# Side-chain replacements in a minibinder for 6-carboxy-5,6,7,8-tetrahydropterin synthase

The target was 6-carboxy-5,6,7,8-tetrahydropterin synthase from Phycisphaerae bacterium.

Target sequence: MFAIEVSGEFCASHQLRLPDGGLEPLHGHNWQVRVRVGAAQLDGLETVMDFHVLEKALAGIIAAFNHRHLNDIPPFDAGYNPSAERVAQRIAELLGPHITPPALLMHVKISEAAGCYALFWP

Starting binder sequence: QVVIPGPGWYALQDPETGKVYTFSLNRKRVNLGGNRDVELNPADPVDRAFLDEMAELLALVTDDASARRHADRFQEIFRRFDAAVAAR

In silico complex, binder last:
């Protein structure tokens, strides 16, 4: 099993909806993202996949979040809380079309603050 | 509420509507709430006026505390620009 990782960052604000129906106060973070893609078999260049393809895909996805209020962006505008966990899940969902078998997305790791991480394993 | 989540960008929640405005200084972009994202054109007189007003205000803002002290001015500038864009 082989794997590659790429990383990116974006700056965004968010508000979690509380159990009582209210919103937490507005706040924002510098979000750090790390993506791991793996394969049991390497391609014709003996790679998992092209780093630049994966980097460009991630950069394009997170550019849509950068300097935005995440609550206004799908699916967070439709009832999902923009928690770090859900943001990781959404990034993984959007990466899917860019990753071709036998390569597979292993996980997306996201940080909204130093030492605090959320991971999504598809 | 006004926050500075990173260098050169700002978010303000309008207390009356709950709408969140964002502004990126180095990208020259404003989000007017929802999916209303505007790339500012300095050649457009309305956009230039917004950029000039924000530049003057941001010269007074060095941290979240100073940003909060000027929240009413941020709010007025965003609301005026929002109305001007809506009239296009």
């Amino acid at each position: 099993m082989f794997a590659i990782e790429v990383s990116g960052e974006f700056c965004a604000s968010h508000q979690l909806r509380l159990p009582d129906g209210g919103l937490e106060p507005l706040h924002g973070h510098n979000w750090q993202v790390r993506v791991r893609v793996g394969a049991a078999q390497l391609d014709g260049l003996e790679t998992v996949m092209d780093f630049h393809v994966l980097e460009k895909a991630l950069a394009g996805i997170i550019a849509a979040f950068n300097h935005r209020h995440l609550n206004d962006i799908p699916p967070f505008d439709a009832g999902y809380n923009p928690s770090a966990e859900r943001v990781a899940q959404r990034i993984a969902e959007l990466l899917g079309p860019h990753i071709t078998p036998p390569a597979l997305l292993m996980h997306v790791k996201i940080s909204e603050a130093a030492g605090c991480y959320a991971l999504f394993w598809p | 509420q006004v926050v500075i989540p990173g260098p050169g960008w700002y978010a303000l929640q309008d207390p009356e509507t709950g709408k969140v405005y964002t502004f990126s200084l180095n990208r020259k972009r404003v989000n007017l709430g929802g999916n209303r994202d505007v790339e500012l054109n300095p050649a457009d007189p309305v956009d230039r006026a917004f950029l000039d007003e924000m530049a003057e205000l941001l010269a007074l803002v060095t941290d979240d505390a100073s940003a909060r002290r000027h929240a009413d001015r941020f709010q007025e500038i965003f609301r005026r620009f929002d109305a001007a864009v809506a009239a296009r």

All structures and binding outcomes here were predicted by computer, and none was measured in the laboratory.

1. The first candidate, Arg29Phe, left computed binding about level with the starting design. Arg29, in the binder's fourth strand, had made no consistent contact with the target, whereas the phenylalanine lay against target Arg68. Aromatic rings often pair well with arginine, but this contact alone brought no clear benefit. The starting design remained the current lead.

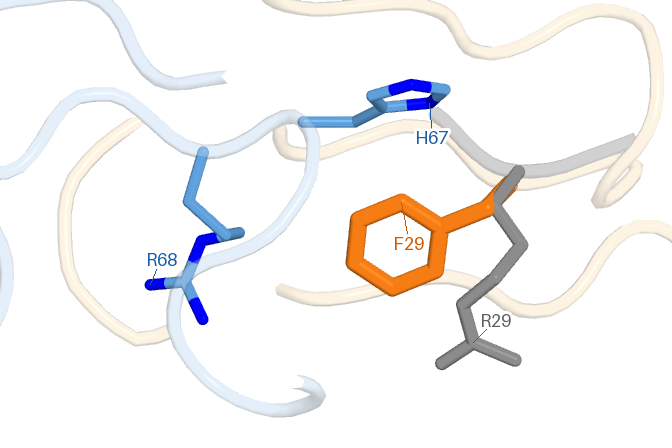
Arg29Phe near target His67 and Arg68, with the old side chain in gray, the new one in orange and target residues in blue. In every panel, a dashed line is a polar contact in that particular model; the text follows the consensus of the predictions, so the two can differ.

2. With Leu12Phe/Gly33Leu, computed binding went down. In the current lead, Leu12 in the second strand grazed target Leu26, and Gly33 in the fourth grazed target Asp72. The candidate could not be placed reliably on the target. Either larger side chain may have lacked room, and the pair was dropped.

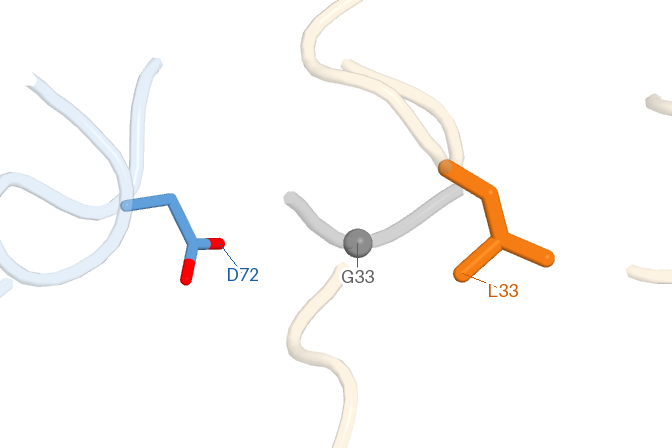
Gly33Leu beside target Asp72.

3. Gln1Met/Gly34Lys made little difference to computed binding. Gln1, in the first strand, had rested against target Pro25 and Leu26 and hydrogen-bonded to the Leu26 backbone; methionine only brushed Leu26. The backbone of loop residue Gly34 had hydrogen-bonded to target Arg68 and Asp72, while lysine kept just a faint contact with Asp72. Those bonds therefore seemed dispensable, but neither replacement was kept.

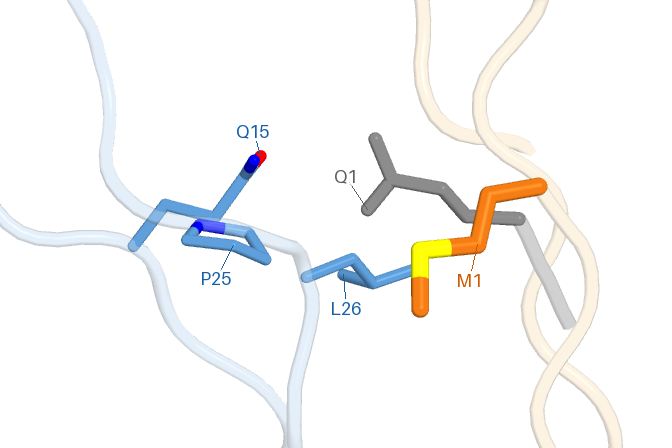
Gln1Met with target Gln15, Pro25 and Leu26.

4. Computed binding went up with Arg29Phe/Asn31Ser. Phe29 again lay against target Arg68. Along the same strand, Asn31 had lightly touched target Arg68 and Asp72, and the smaller serine touched only Arg68. Binder Asp37 gained a salt bridge to Arg68, while Gly34 lost its backbone hydrogen bond to that residue. Since Phe29 alone had been neutral, the gain appeared to need Ser31, by itself or together with the ring, perhaps because it gave the arginine room to settle. This candidate became the current lead.

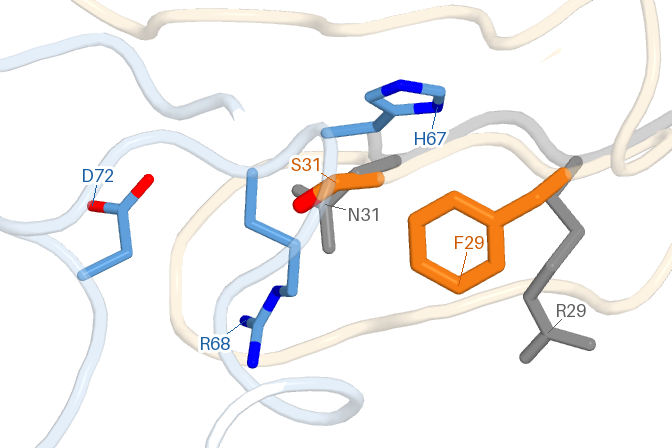
Arg29Phe/Asn31Ser with target His67, Arg68 and Asp72.

5. Ser24Gly/Phe29Leu sent computed binding down and was discarded. Ser24, in the third strand, had sat against target His67 and hydrogen-bonded to it; glycine, with no hydroxyl, hardly reached it. Leu29 did not maintain the ring's contact with target Arg68, and binder Thr22 also lost contact with that arginine. Two neighboring target residues were thus less well held, and the cost could not be assigned to either replacement.

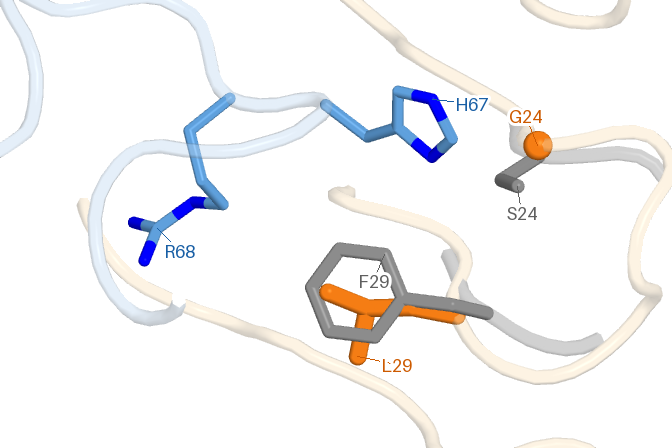
Ser24Gly/Phe29Leu beside target His67 and Arg68.

6. For Ala11Met/Phe29Ala, computed binding went down sharply, and the current lead stayed in place. Ala11, in the second strand, had been in light contact with target Ser13 and Leu26, and Phe29 had covered target Arg68. No dependable binding arrangement emerged for the candidate. Methionine may have crowded the interface, and alanine could not supply the ring's broad surface.

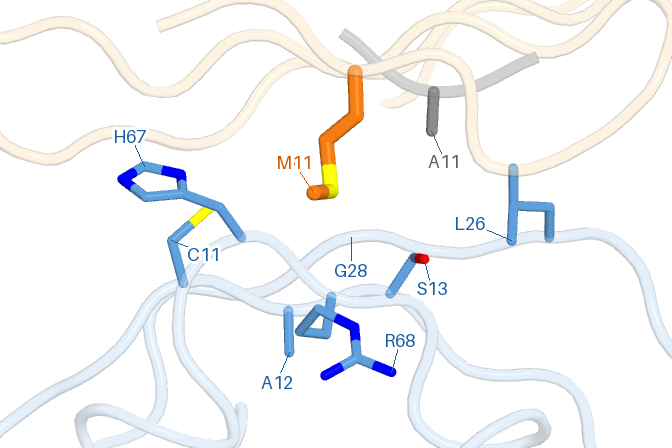
Ala11Met amid target residues including Ala12, Ser13 and Leu26.

7. Asp37His left computed binding essentially unchanged and was not adopted. Aspartate, in the fifth strand, had leaned against target Arg68 and formed a salt bridge with it, whereas histidine made only a glancing contact. The bridge evidently added little. Exposed ion pairs often behave this way, because water competes for both charges.

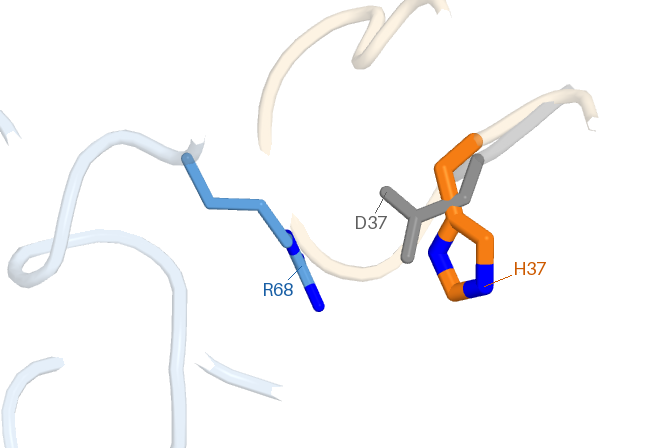
Asp37His next to target Arg68.

8. Computed binding went down with Gln1Leu/Gln13Leu, so the pair was set aside. Gln1 had hydrogen-bonded to the backbone of target Leu26, and Gln13, in the second strand, to target Gln15. Leucine's side chain can make neither bond, and the candidate's position on the target became uncertain. The earlier tolerance of Met1 cast more suspicion on position 13, although this candidate did not isolate it.

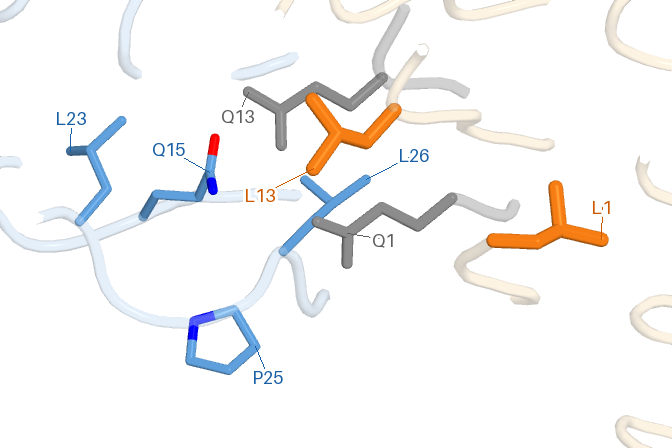
Gln1Leu/Gln13Leu with target Gln15, Leu23, Pro25 and Leu26.

9. Gly33Ile/Arg36Gln took computed binding far down and was rejected. Gly33 had just reached target Asp72, while Arg36, in the fifth strand, had no lasting contact with the target. The prediction gave no trustworthy complex. A branched side chain may have fitted poorly in place of glycine, but losing the arginine could also have affected the binder's own fold.

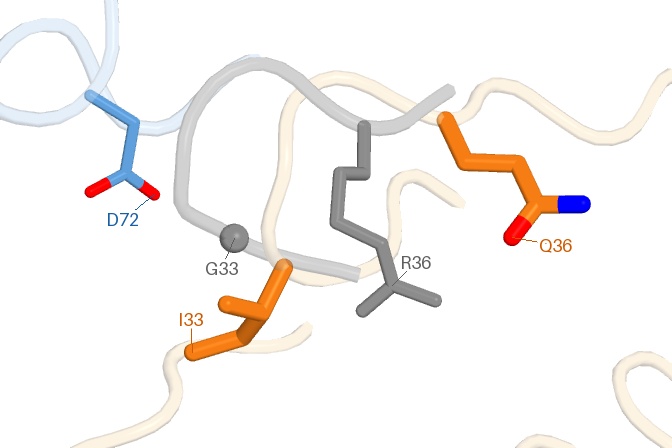
Gly33Ile/Arg36Gln with target Asp72.

10. Under Ser24Gln/Gly33Pro, computed binding again went down steeply, leaving the current lead as it was. The candidate had no well-defined placement. Glutamine may have been too long to reproduce the close hydrogen bond from Ser24 to target His67, and proline would have constrained the backbone near target Asp72. Every replacement of Gly33 so far had accompanied a loss, though always alongside another change.

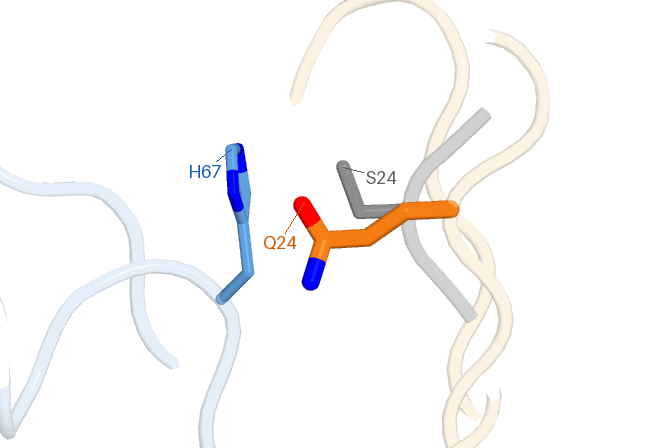
Ser24Gln beside target His67.

11. Thr22Pro alone drove computed binding far down and was not kept. Thr22, in the third strand, had hydrogen-bonded to the backbone of target His67 and rested against target Arg68. With proline, the binder could not be positioned with any certainty. Proline lacks both a hydroxyl and a backbone NH, so it probably disturbed the strand as well as the contact.

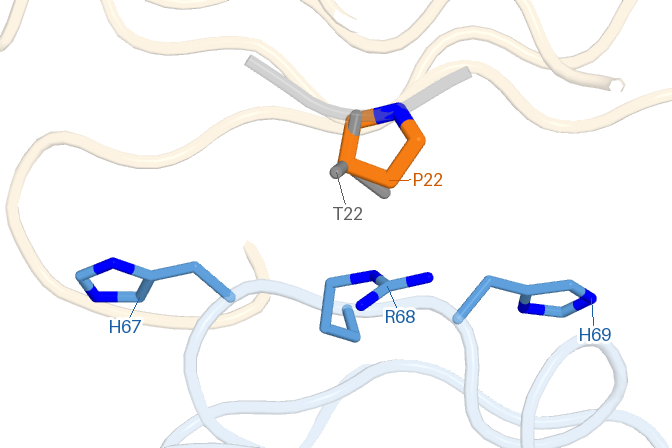
Thr22Pro with target His67, Arg68 and His69.

12. Val3Trp/Thr22Pro was dropped after computed binding went down heavily. Val3, in the first strand, had made a hydrophobic contact with target Leu26, and Thr22 had engaged target His67 and Arg68. Again no reliable complex formed. Proline alone had already done as much, so the result showed only that tryptophan did not rescue it.

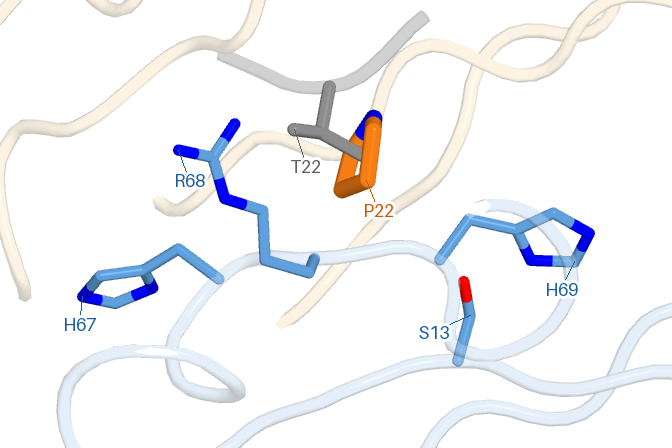
Thr22Pro near target Ser13, His67, Arg68 and His69.

13. With Ala11Lys, computed binding went down by a large margin, and the current lead was retained. The small alanine had fitted beside target Ser13 and Leu26, but the lysine variant found no convincing placement. Together with the earlier methionine candidate, this suggested too little room for a long side chain, charged or not. A light contact does not necessarily mean there is space to fill.

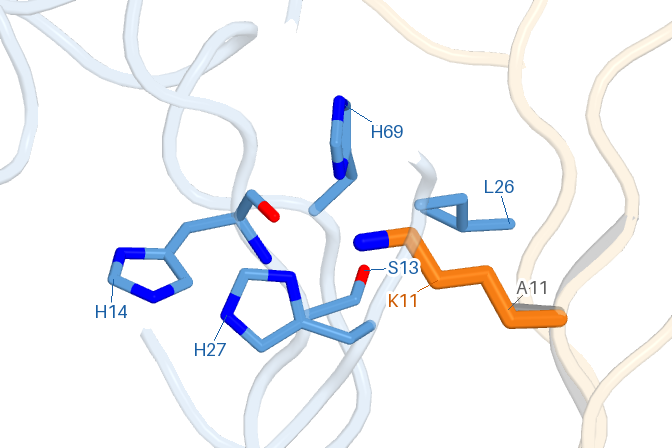
Ala11Lys laid onto the earlier design's pose, with target Ser13, His14, Leu26, His27 and His69.

14. Asn26Glu sent computed binding far up. Binder Asn26, in a loop, had made no regular contact with the target, and glutamate only skimmed target His67. So small a contact did not explain so large a gain. The negative charge may have suited the region around target His67 and Arg68, or it may have steadied the binder's loop. This candidate became the current lead.

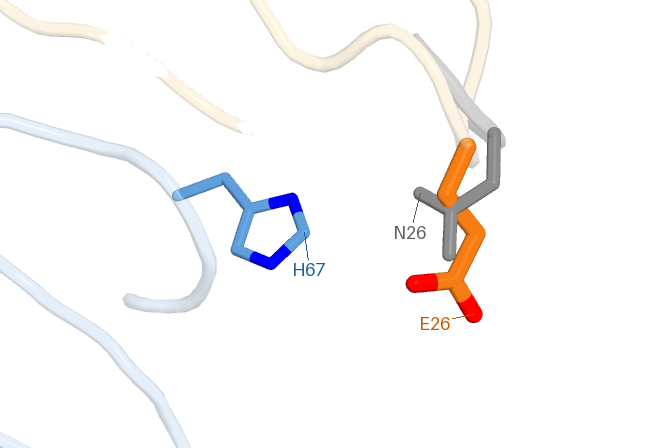
Asn26Glu near target His67.

15. Computed binding went down greatly with Trp9Val/Val20Ser, and the binder took up a different pose. Trp9, in the second strand, had spanned target Cys11, Ala12, Ser13 and His67. Valine covered only Ala12 and His67, though its backbone now hydrogen-bonded to His67. Val20, in the third strand, had nestled against target Leu26 and His69, while serine merely brushed target Asn30. Losing nonpolar surface at both sites probably let the binder shift, and the pair was discarded.

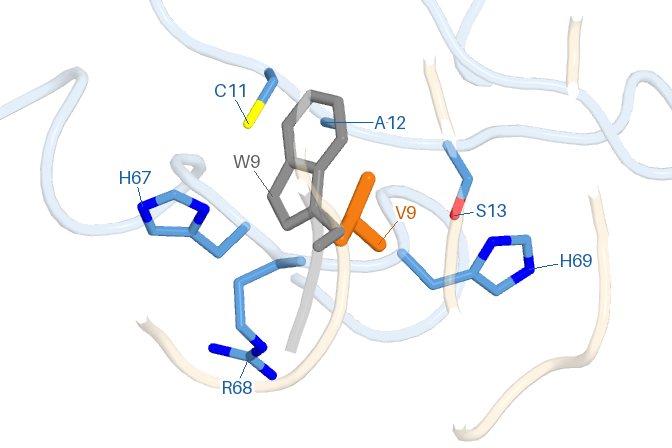
Trp9Val, with the old binder laid onto the new pose, near target Cys11, Ala12, Ser13 and His67.

16. Trp9Phe/Asp37Thr moved computed binding up and became the current lead. Phe9 kept tryptophan's contacts with target Cys11, Ala12 and His67, and reached Arg68 in place of Ser13. Thr37 gave up the salt bridge and only grazed Arg68. Elsewhere, the backbone of binder Gly34 gained a hydrogen bond to target Asp72, while binder Thr22 lost its bond to the His67 backbone and its contact with Arg68, and binder Arg27 moved off His67. The smaller ring may have fitted better, but neither replacement was tested alone.

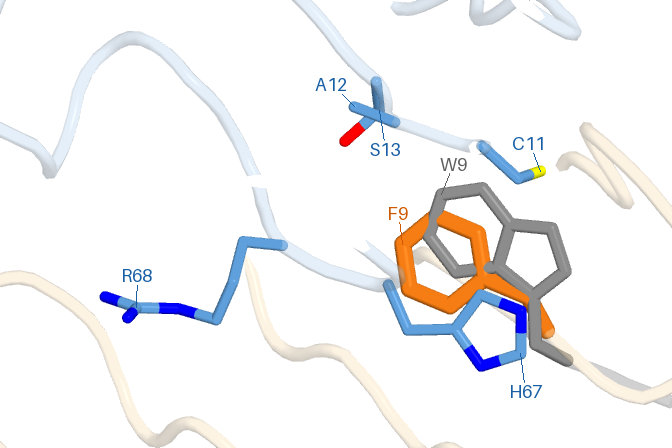
Trp9Phe with target Cys11, Ala12, Ser13, His67 and Arg68.

17. For Val20Leu/His70Leu, computed binding went down a long way, and neither replacement was carried forward. Val20 had sat against target Leu26 and His69, whereas His70, in the binder's second helix, had no persistent target contact. The candidate's placement was unreliable. Leucine may have been the wrong shape for the valine site, or the helix replacement may have unsettled the fold.

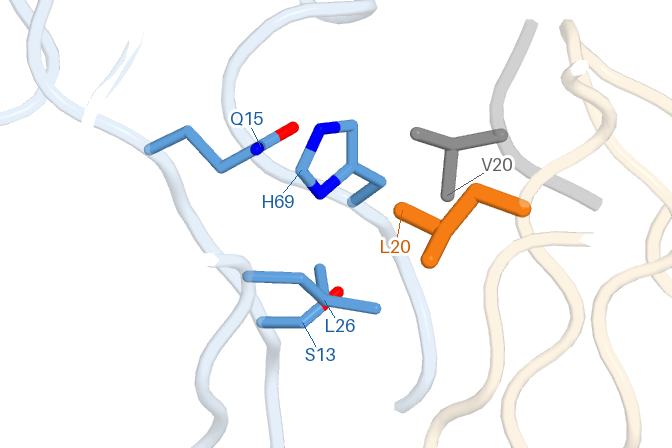
Val20Leu among target Ser13, Gln15, Leu26 and His69.

18. Gly6Lys brought computed binding down and was set aside. The loop glycine had scarcely touched target Cys11, while lysine lay along both Cys11 and His67, and binder Arg27 regained contact with His67. The added contacts did not account for the loss. The loop may have needed glycine's flexibility, or a positive charge may have been unwelcome there.

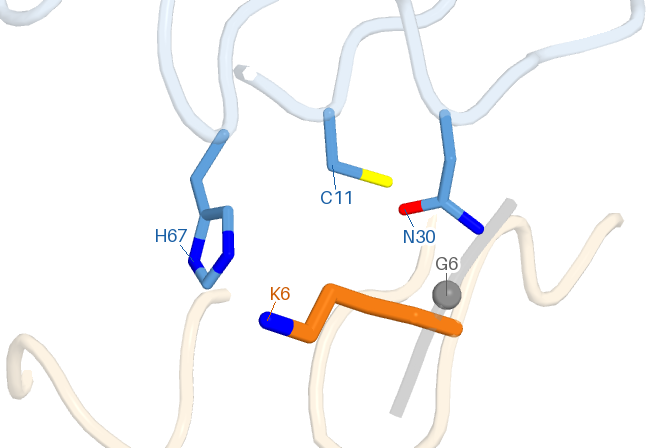
Gly6Lys with target Cys11, Asn30 and His67.

19. With Gln13His, computed binding went down, so the current lead stood. Glutamine had hydrogen-bonded to target Gln15, but histidine rested against target Leu26 instead. A new hydrogen bond from binder Ser31 to target Arg68 did not compensate. As with the earlier leucine candidate, the result suggested that glutamine's flexible amide was useful here.

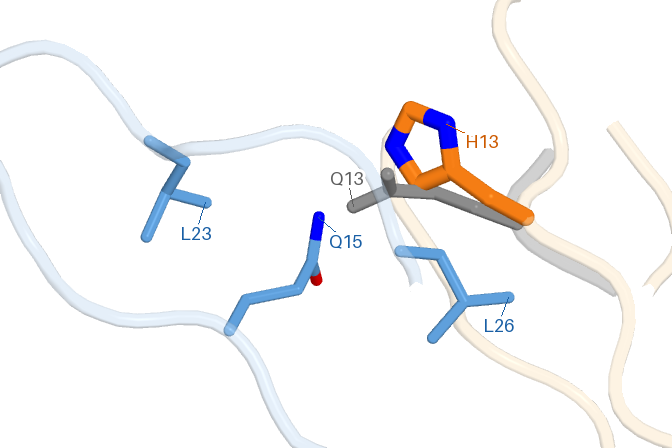
Gln13His with target Gln15, Leu23 and Leu26.

The best design overall was candidate 16, carrying Trp9Phe/Asn26Glu/Arg29Phe/Asn31Ser/Asp37Thr. Its computed binding was far above that of the starting design, and its interface was predicted with confidence.

Final binder sequence: QVVIPGPGFYALQDPETGKVYTFSLERKFVSLGGNRTVELNPADPVDRAFLDEMAELLALVTDDASARRHADRFQEIFRRFDAAVAAR

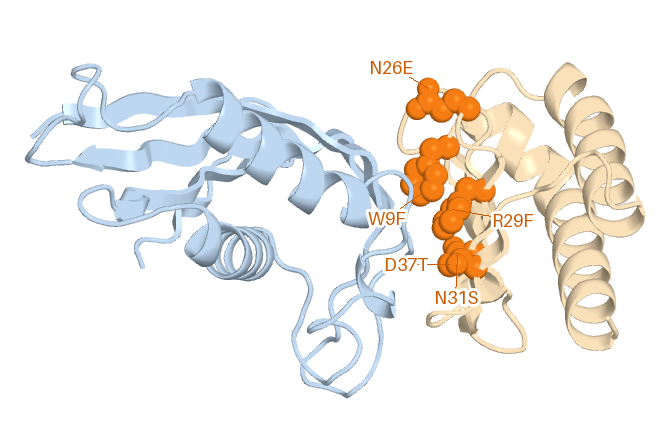
The whole final complex, with the target in pale blue, the binder in pale orange and the side chains that differ from the start as orange spheres.

The predictions favored a binder that surrounded target His67 and Arg68. An aromatic ring at binder position 9 covered both, along with target Cys11 and Ala12. The small hydroxyl side chain of Ser24 hydrogen-bonded to His67, and Phe29 lay against Arg68, helping only as part of a pair with Ser31. Glu26, which rested against His67 in the final model, gave the clearest single gain. Nearby, binder Arg27 hydrogen-bonded to the backbone of target Asn66, and the Gly34 backbone to target Asp72.

Around target Leu26, the favored designs kept compact nonpolar side chains: Val3 against target Leu26 and His27, Val20 against target Leu26 and His69, and Pro5 against target Gly28. They also kept glutamine at position 13 to bond with target Gln15. The bond from Gln1 to the target Leu26 backbone seemed less important, as did a salt bridge from position 37.

The predictions disfavored lysine at binder positions 6 and 11, proline at 22 and histidine at 13. Less certainly, because the evidence came from paired replacements, they argued against methionine at 11, valine at 9, and replacing Val20, Ser24 or Gly33.